# Editing an antibody Fv against a bacterial DUF433 domain-containing protein

Target sequence: MATAGEADLSRITVVPGQRSGQPCIRGLRVTVWDVLDMLASGMTEDEILRDYPYLEKADFPAVYAYASQTGRERILR

Starting design: VH: QVQLVQSGAEVKKPGSSVKVSCKASGYTFTDYGISWVRQAPGQGLEYLGIIIPENGRTNYNEKFKGRVTITADKSTSTAYMELSSLRSEDTAVYYCARADVLDPPEYDKNGVWGQGTMVTVSS VL: DVVMTQSPLSLPVTLGQPASISCRSSQSRPRFKIDNDLYWFQQRPGQSPRRLIYKISNRSSGVPDRFSGSGSGTDFTLKISRVEAEDVGVYYCMQEYKSRETFGQGTKLEIK

Here is the predicted structure of the unmutated complex.
């Protein structure tokens, strides 16, 4: 299945009790917010992949899509 | 039960290479990383590197980059650590340990260790 | 690079008395929360290391409740409320940073 440029939100997992119910990446111990904090600190996606080999290139579009949706919902509430 | 069983002791000459195996059982091999740690006689623990068997990617301690190669064979649930250009200071017990890359109910970073493999480097 | 410094390096303790081991990370401002996971390991004579504590304060399965971990930032502590003969061994802290494991030098606990 080709998904070029398409975010796959199924890569974001939310499980009660896992990282206090925060959104994680594919059940990994890394949250969406951890990845965004890394990017906000100035790290590139490639640098992040180097430091955390369990992450994948396709995780980043999912992080961005999840954060964008969640951020809009908070503002409108 | 969850086990990591390592290959037997080795005696090596300086300048040669050693390859230690670590066979996993009792869990889904590709759900966890495998890290390698060594301990020279009378010394502390020293990290060598980690492999993520699912994707084959590694992260190495810079001290050993260029001499250490860590691989995994998913079909046999076995990880390997090879150290080249051996020197006498590489004499140590080499351990593999299961490294948590998932966030399971029980956190498991280095919660399961192999029995260790003594590698002796002598002339 | 991270350096983990343990104190003391040698810890003689009377049976039944408390023991305390300190661990300090050279990472004074951890980059991210994921890079500040702190572990404690016990290595009894002639055995493989055994994990005691993960995520600073959580005991591994089968670890007696006389062991406790605490700390934050760069300063962490392992406490044994009442030392028993089976506690003899070397204790290591370990911090995961950028997926790399850094161990302290070890603290040798002995019964005096």
């Amino acid at each position: 299945m080709a998904t070029a440029g398409e975010a796959d939100l199924s890569r974001i997992t939310v499980v009660p009790g896992q990282r206090s119910g925060q959104p994680c990446i594919r059940g990994l111990r890394v949250t969406v917010w951890d990845v965004l904090d890394m990017l906000a600190s100035g790290m590139t996606e490639d640098e992040i992949l180097r430091d955390y080999p369990y992450l994948e290139k396709a995780d980043f579009p999912a992080v961005y899509a999840y954060a964008s949706q969640t951020g809009r919902e908070r503002i409108l509430r | 039960q969850v086990q990591l069983v390592q290959s037997g002791a080795e005696v090596k000459k300086p300048g040669s290479s050693v390859k230690v195996s670590c066979k996993a059982s009792g869990y889904t091999f590709t759900d966890y990383g495998i890290s390698w740690v060594r301990q020279a006689p009378g010394q502390g623990l020293e990290y060598l590197g980690i492999i993520i068997p699912e994707n084959g990617r590694t992260n190495y301690n810079e001290k050993f980059k260029g001499r250490v190669t860590i691989t995994a064979d998913k079909s046999t649930s076995t990880a390997y650590m090879e150290l080249s250009s051996l020197r006498s200071e590489d004499t140590a017990v080499y351990y593999c340990a299961r490294a948590d890359v998932l966030d399971p109910p029980e956190y498991d970073k280095n919660g399961v260790w192999g029995q260790g493999t003594m590698v002796t480097v002598s002339s | 690079d991270v350096v983990m410094t343990q104190s003391p390096l040698s810890l003689p303790v009377t049976l039944g008395q408390p023991a305390s081991i300190s661990c300090r990370s050279s990472q004074s401002r951890p980059r991210f929360k994921i890079d500040n996971d702190l572990y404690w390991f016990q290595q009894r004579p002639g055995q493989s290391p055994r994990r005691l504590i993960y995520k600073i304060s959580n005991r591994s399965s089968g670890v007696p409740d006389r062991f406790s971990g605490s700390g934050s930032g760069t300063d962490f502590t392992l406490k044994i409320s009442r030392v028993e003969a089976e506690d003899v061994g070397v204790y290591y802290c370990m911090q995961e940073y950028k997926s790399r494991e850094t161990f302290g030098q070890g603290t040798k606990l002995e019964i005096k």

The starting Fv sits across loops and helices of the DUF433 protein. CDR-H2 hydrogen-bonds to the backbone around target P53, while CDR-H3 lies along target G27, L28 and R29. The light chain covers a helical patch around target M38, reaches target D51 and Y52, and forms salt bridges to target R29.

All structures are computed, and each change in binding is judged from a structure predictor's assessment of the interface, not measured. Residues are numbered sequentially along each chain. Each trial is compared with the parent sequence, the best design so far.

## Trial 1: heavy R57F + heavy D103E + light F32M

Heavy R57 hydrogen-bonds to the backbone of target L49, P53 and L55. Heavy D103 meets target Q18, G27 and R29, and light F32 rests against target D37, M38, S41 and M43.

The variant is predicted to bind far worse and has no reliable placement on the target. Phenylalanine cannot supply arginine's hydrogen bonds, a plausible cause, though no edit is isolated.

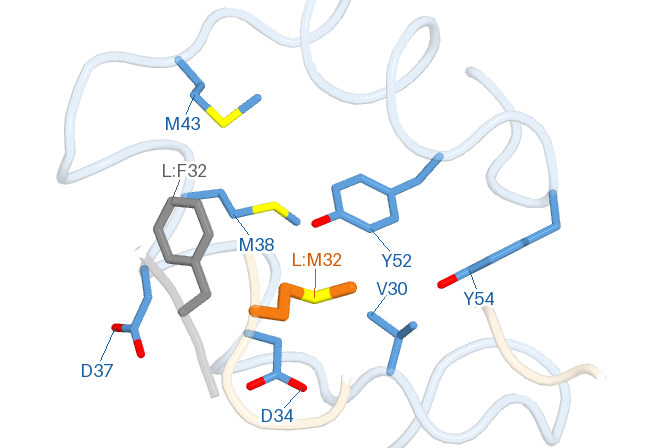
Light F32M near target D37, M38 and M43, with the old side chain gray, the new one orange and target residues blue. Throughout, dashed lines are the polar contacts of just the one model drawn; a bond that most other predictions lack is treated as absent in the text.

## Trial 2: heavy L102M + heavy D103F + light F32Y

Heavy L102 leans on target L28, heavy D103 shares a backbone hydrogen bond with target G27, and light F32 covers the helical patch.

Predicted binding is about the same, so the parent sequence stays. Heavy M102 keeps target L28, heavy F103 lies against target G27 and L28 without the hydrogen bond, and light Y32 hydrogen-bonds to target S41. Gains and losses may cancel.

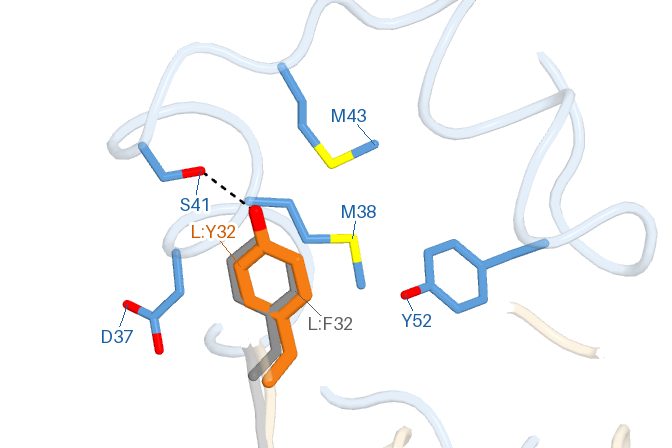
Light F32Y beside target M38, S41 and M43.

## Trial 3: heavy R57E + heavy D103S

Heavy R57 bonds to the backbone around target P53, and heavy D103 touches target Q18 and R29.

This pair is predicted to bind much worse, leaving no trustworthy pose. Glutamate cannot donate hydrogen bonds to backbone carbonyls as arginine does, which may explain the loss, although the serine could contribute.

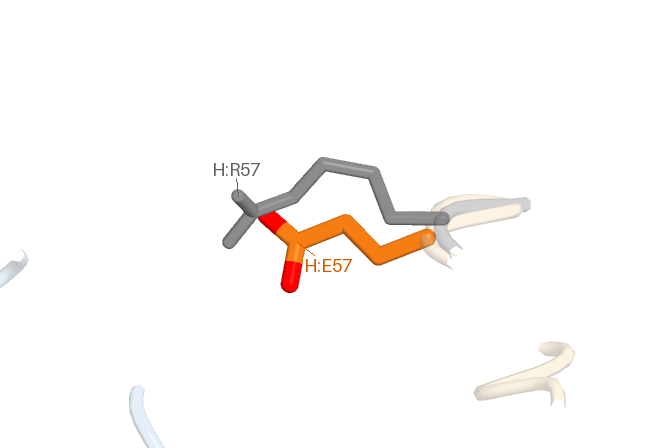
Heavy R57E, with the old binder laid onto the new pose and no target residue close enough to draw.

## Trial 4: light F32Y + light I34D + light S99M

Light F32 sits on the helical patch, light I34 contacts target V30 and Y52, and light S99 hydrogen-bonds to the backbone of target D51.

The result is predicted to bind far worse, and its position is uncertain. Since F32Y was tolerated in trial 2, suspicion falls on placing a charge against a hydrophobic surface or removing serine's hydroxyl.

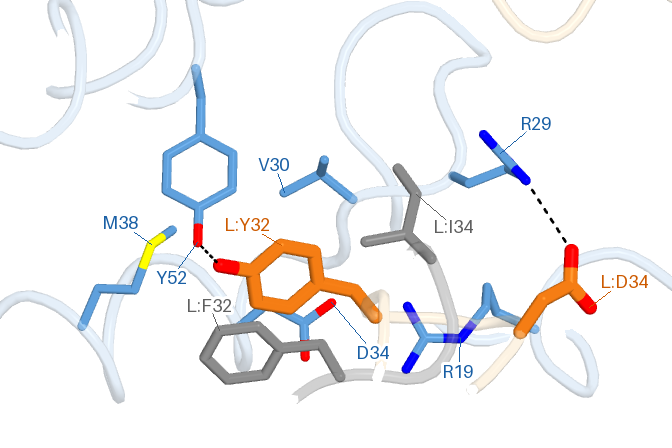
Light F32Y and I34D near target V30, M38 and Y52, with the old binder laid onto the new pose.

## Trial 5: heavy D103E

Heavy D103, which contacts target Q18, G27 and R29, is lengthened by one carbon.

The variant is predicted to bind about as well as the parent sequence and is not kept. Heavy E103 reaches target R19 and trades the backbone bond with target G27 for one with Q18. This neutral result points to the other edits in trial 1.

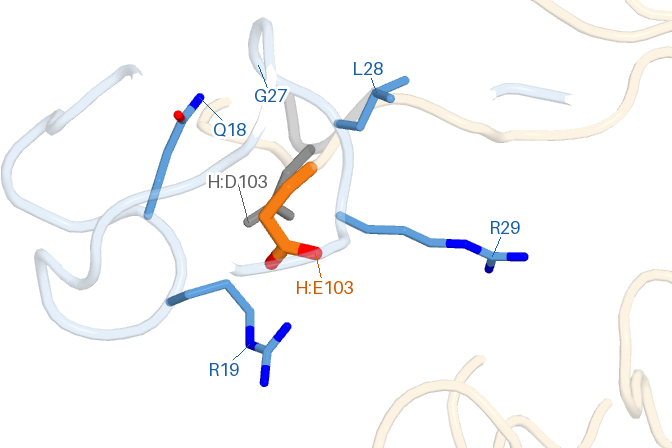
Heavy D103E among target Q18, R19, G27 and R29.

## Trial 6: heavy D100P + heavy L102Y

Heavy D100 only grazes target R29, while heavy L102 rests on target L28.

This design is predicted to bind better and becomes the parent sequence. Heavy Y102 covers target G27 and L28, and heavy V101 gains a backbone hydrogen bond with target R29, though heavy Y107 stops packing there. The ring may add useful surface while proline, still hardly in contact, stiffens the loop. Their shares cannot be separated.

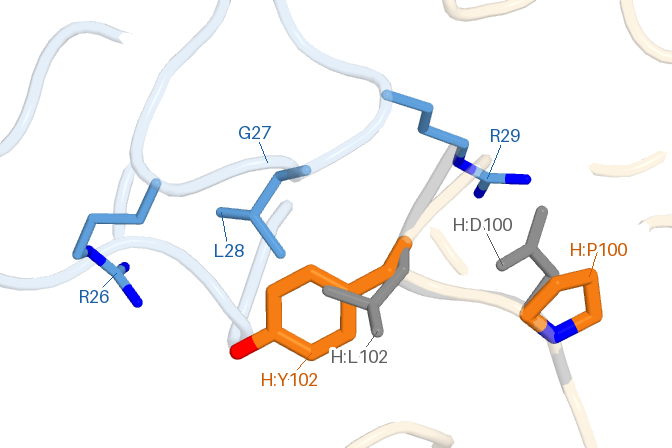
Heavy L102Y and D100P along target R26, G27, L28 and R29.

## Trial 7: light I34M + light D37Q

Light I34 touches target V30 and Y52, and light D37 forms a salt bridge with target R29.

Predicted binding is essentially unchanged, and neither edit is retained. Light M34 contacts target D34, M38 and Y52. The salt bridge disappears, but the methionine and a new bond from heavy P100's backbone to target R29 may compensate.

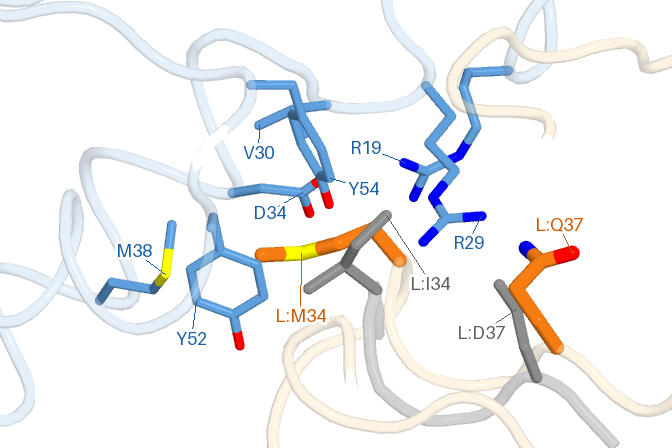
Light I34M and D37Q near target R29, D34, M38 and Y52.

## Trial 8: heavy Y102W + light D37F

Heavy Y102 lies over target G27 and L28, while light D37 pairs with target R29.

With these edits the Fv is predicted to bind worse. Heavy W102 contacts target L28 and Y54, heavy V101 loses target L28, and light F37 replaces the salt bridge with packing. Either bulky ring may fit poorly, and the lost charge pair may go uncompensated here.

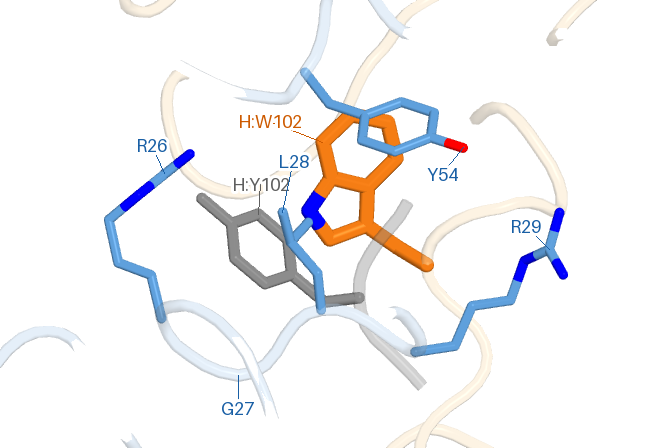
Heavy Y102W beside target G27, L28 and Y54.

## Trial 9: heavy R57V + light F32Y + light D37Q

Heavy R57 bonds to the backbone of target L49, P53 and L55, light F32 covers target M38, and light D37 pairs with target R29.

The combination is predicted to bind far worse, with no dependable pose. Both light edits appeared in neutral variants, so losing the arginine's hydrogen bonds is the likeliest cause.

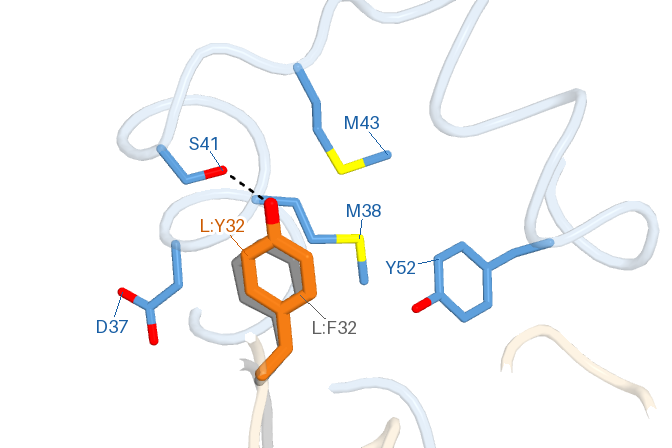
Light F32Y near target D37, M38, S41 and M43.

## Trial 10: heavy E54Y + heavy D108Y + light E101W

None of these acidic binder residues makes a consistent contact with the target.

The variant is predicted to bind better, and all three edits are carried forward. Heavy Y54 lies against target Y54 and hydrogen-bonds to its backbone. Heavy Y108 merely brushes target R29, and light W101 makes no lasting contact. Heavy Y54 offers the clearest explanation, but the others could act through charge or loop shape.

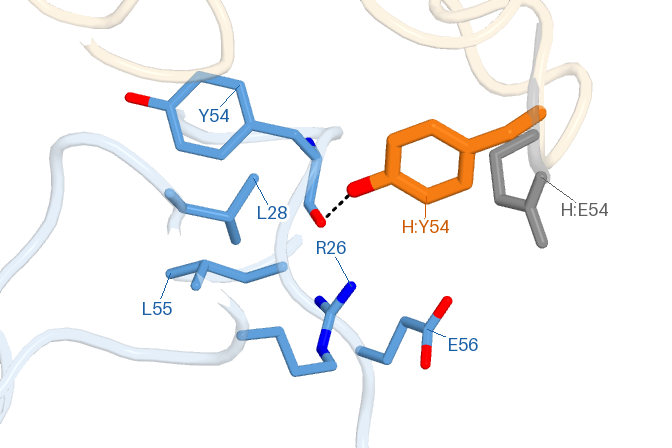
Heavy E54Y beside target Y54, L55 and E56.

## Trial 11: heavy N55F + light F32H + light D35F

Heavy N55 hydrogen-bonds to the backbone of target P53, light F32 spans the helical patch, and light D35 hydrogen-bonds to target Y52.

This Fv is predicted to bind much worse. Both hydrogen bonds vanish as heavy F55 meets target Y54 and E56 and light F35 meets target R19 and R29. Light H32 keeps only target D37, and heavy Y54 disengages. The new packing apparently cannot replace what is lost.

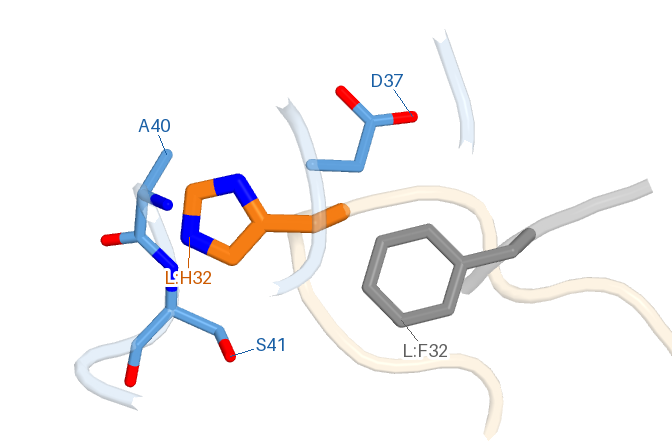
Light F32H near target D37, A40 and S41, with the old binder laid onto the new pose.

## Trial 12: heavy N55D + heavy D103Y + light D35Y

Heavy N55 bonds to target P53, heavy D103 touches target R29, and light D35 bonds to target Y52.

The design is predicted to bind far worse. Heavy Y103 contacts target Q18, R19, G27 and R29, but heavy D55 and Y54 lose their hold, and light Y35 leaves target Y52 for R19 and R29. Aspartate lacks asparagine's donor group and tyrosine may be too large at light 35, so lost hydrogen bonds probably outweigh added surface.

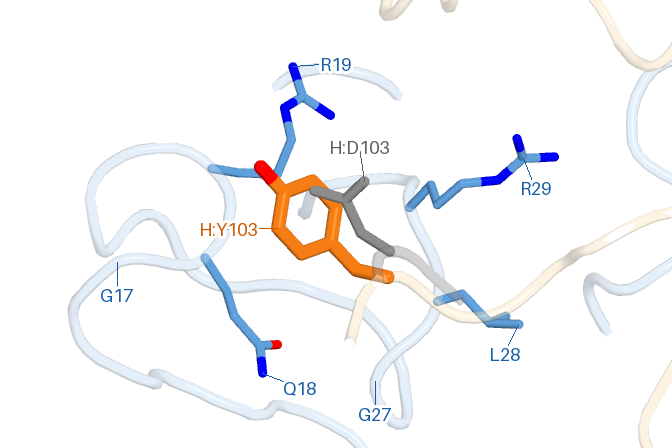
Heavy D103Y among target Q18, R19, G27 and R29.

## Trial 13: heavy A99Y

Heavy A99, a small residue at the base of CDR-H3, has no regular contact with the target.

With this single edit the Fv is predicted to bind better, making it the parent sequence. Heavy Y99 hydrogen-bonds to target R29 and nestles against target R29 and Y54, while heavy V101 regains target L28. Tyrosine seems to fill space beyond alanine's reach and give the arginine a polar partner.

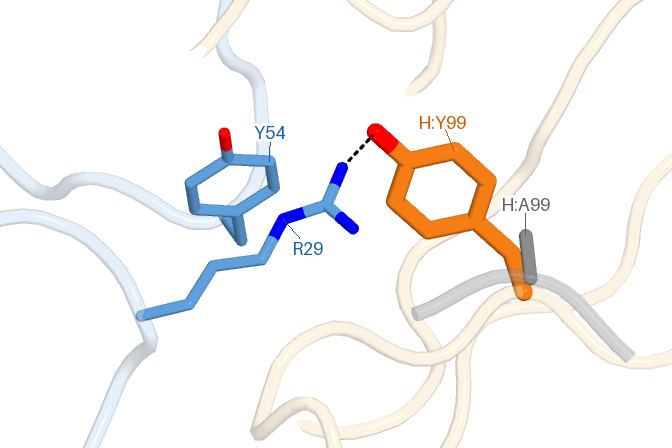
Heavy A99Y with target R29 and Y54.

## Trial 14: heavy Y99A + heavy Y102M + light K33P

Heavy Y99 engages target R29 and Y54, heavy Y102 covers target G27 and L28, and light K33 skims target R19.

The variant is predicted to bind far worse. Heavy A99 loses the tyrosine's contacts, heavy M102 keeps the same partners, and light P33 stays marginal. Undoing the previous edit probably explains part of the drop, and proline may also strain CDR-L1.

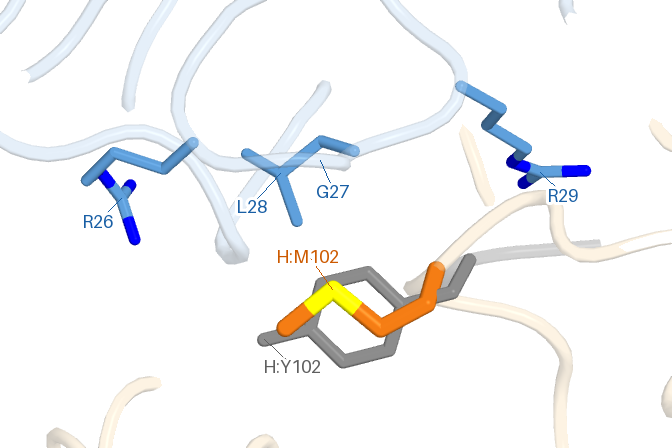
Heavy Y102M along target R26, G27, L28 and R29.

## Trial 15: heavy Y102G

This edit removes the side chain lying over target G27 and L28.

The resulting Fv is predicted to bind worse. Heavy G102 scarcely reaches that loop, and heavy Y99 no longer packs against target R29. A substantial side chain appears useful here, and glycine may also loosen CDR-H3.

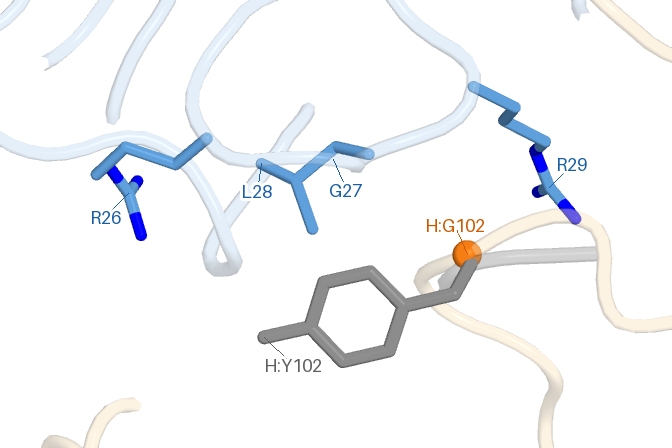
Heavy Y102G beside target G27, L28 and R29.

## Trial 16: heavy N55V + light K98Y

Heavy N55 bonds to the backbone of target P53. Light K98 lies against target D51 and Y52 and forms a salt bridge with the aspartate.

The pair is predicted to bind much worse. Heavy V55 touches target E56 instead, and heavy R57 loses its bond to target L49. Light Y98 keeps the packing but not the salt bridge, which light R31 takes up. That replacement suggests the greater damage is in CDR-H2, though neither edit is tested alone.

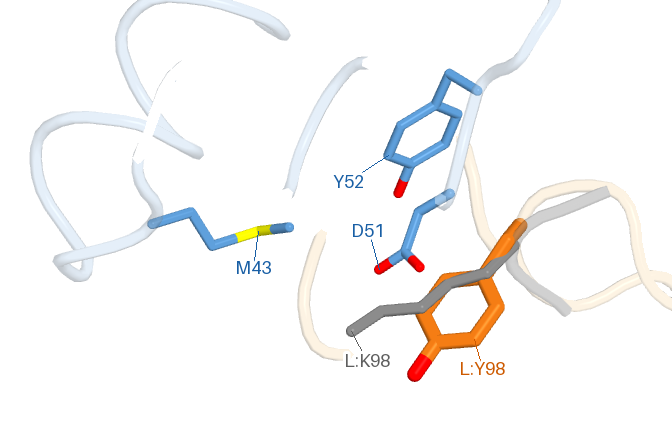
Light K98Y near target M43, D51 and Y52.

## The final design

The best design is that of trial 13, carrying heavy E54Y + A99Y + D100P + L102Y + D108Y and light E101W. It is predicted to bind far better than the start, with a confidently modelled interface.

Final sequence: VH: QVQLVQSGAEVKKPGSSVKVSCKASGYTFTDYGISWVRQAPGQGLEYLGIIIPYNGRTNYNEKFKGRVTITADKSTSTAYMELSSLRSEDTAVYYCARYPVYDPPEYYKNGVWGQGTMVTVSS VL: DVVMTQSPLSLPVTLGQPASISCRSSQSRPRFKIDNDLYWFQQRPGQSPRRLIYKISNRSSGVPDRFSGSGSGTDFTLKISRVEAEDVGVYYCMQEYKSRWTFGQGTKLEIK

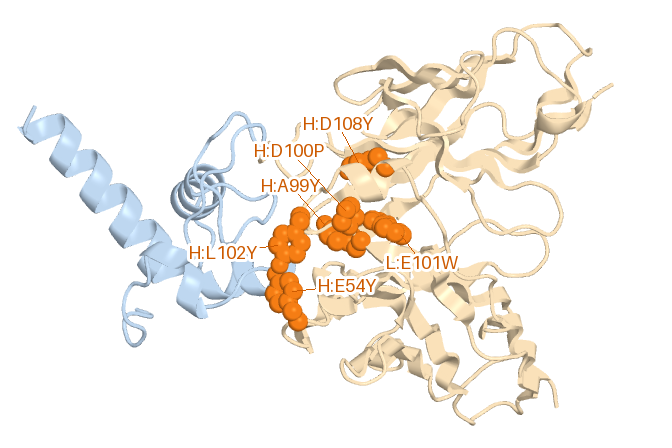
The whole final complex, with the target pale blue, the binder pale orange and side chains that differ from the start as orange spheres.

## What this target wants from a binder

The predictions favor hydrogen-bond donors facing the backbone around target P53, namely asparagine at heavy 55 and arginine at heavy 57. Every variant replacing either is predicted to bind far worse, although each carries other edits too.

They also favor tyrosine at heavy 99 against target R29 and Y54, and at heavy 102 over target G27 and L28. Tyrosine at heavy 54 probably helps as well. Heavy 103 is more permissive, accepting glutamate and, in combination, phenylalanine.

On the light chain, the favored pattern is phenylalanine or tyrosine at 32 on the helical patch, a hydrophobic residue at 34, and aspartate at 35 for target Y52, with light K98 and S99 facing target D51. These preferences rest on combined edits, as does the apparent tolerance for glutamine at light 37.

The predictions argue against glycine at heavy 102 and, less directly, against a negative charge at light 34 or aromatic rings at light 35 and 37. Added bulk fares best where it reaches unused surface and leaves the existing hydrogen bonds intact.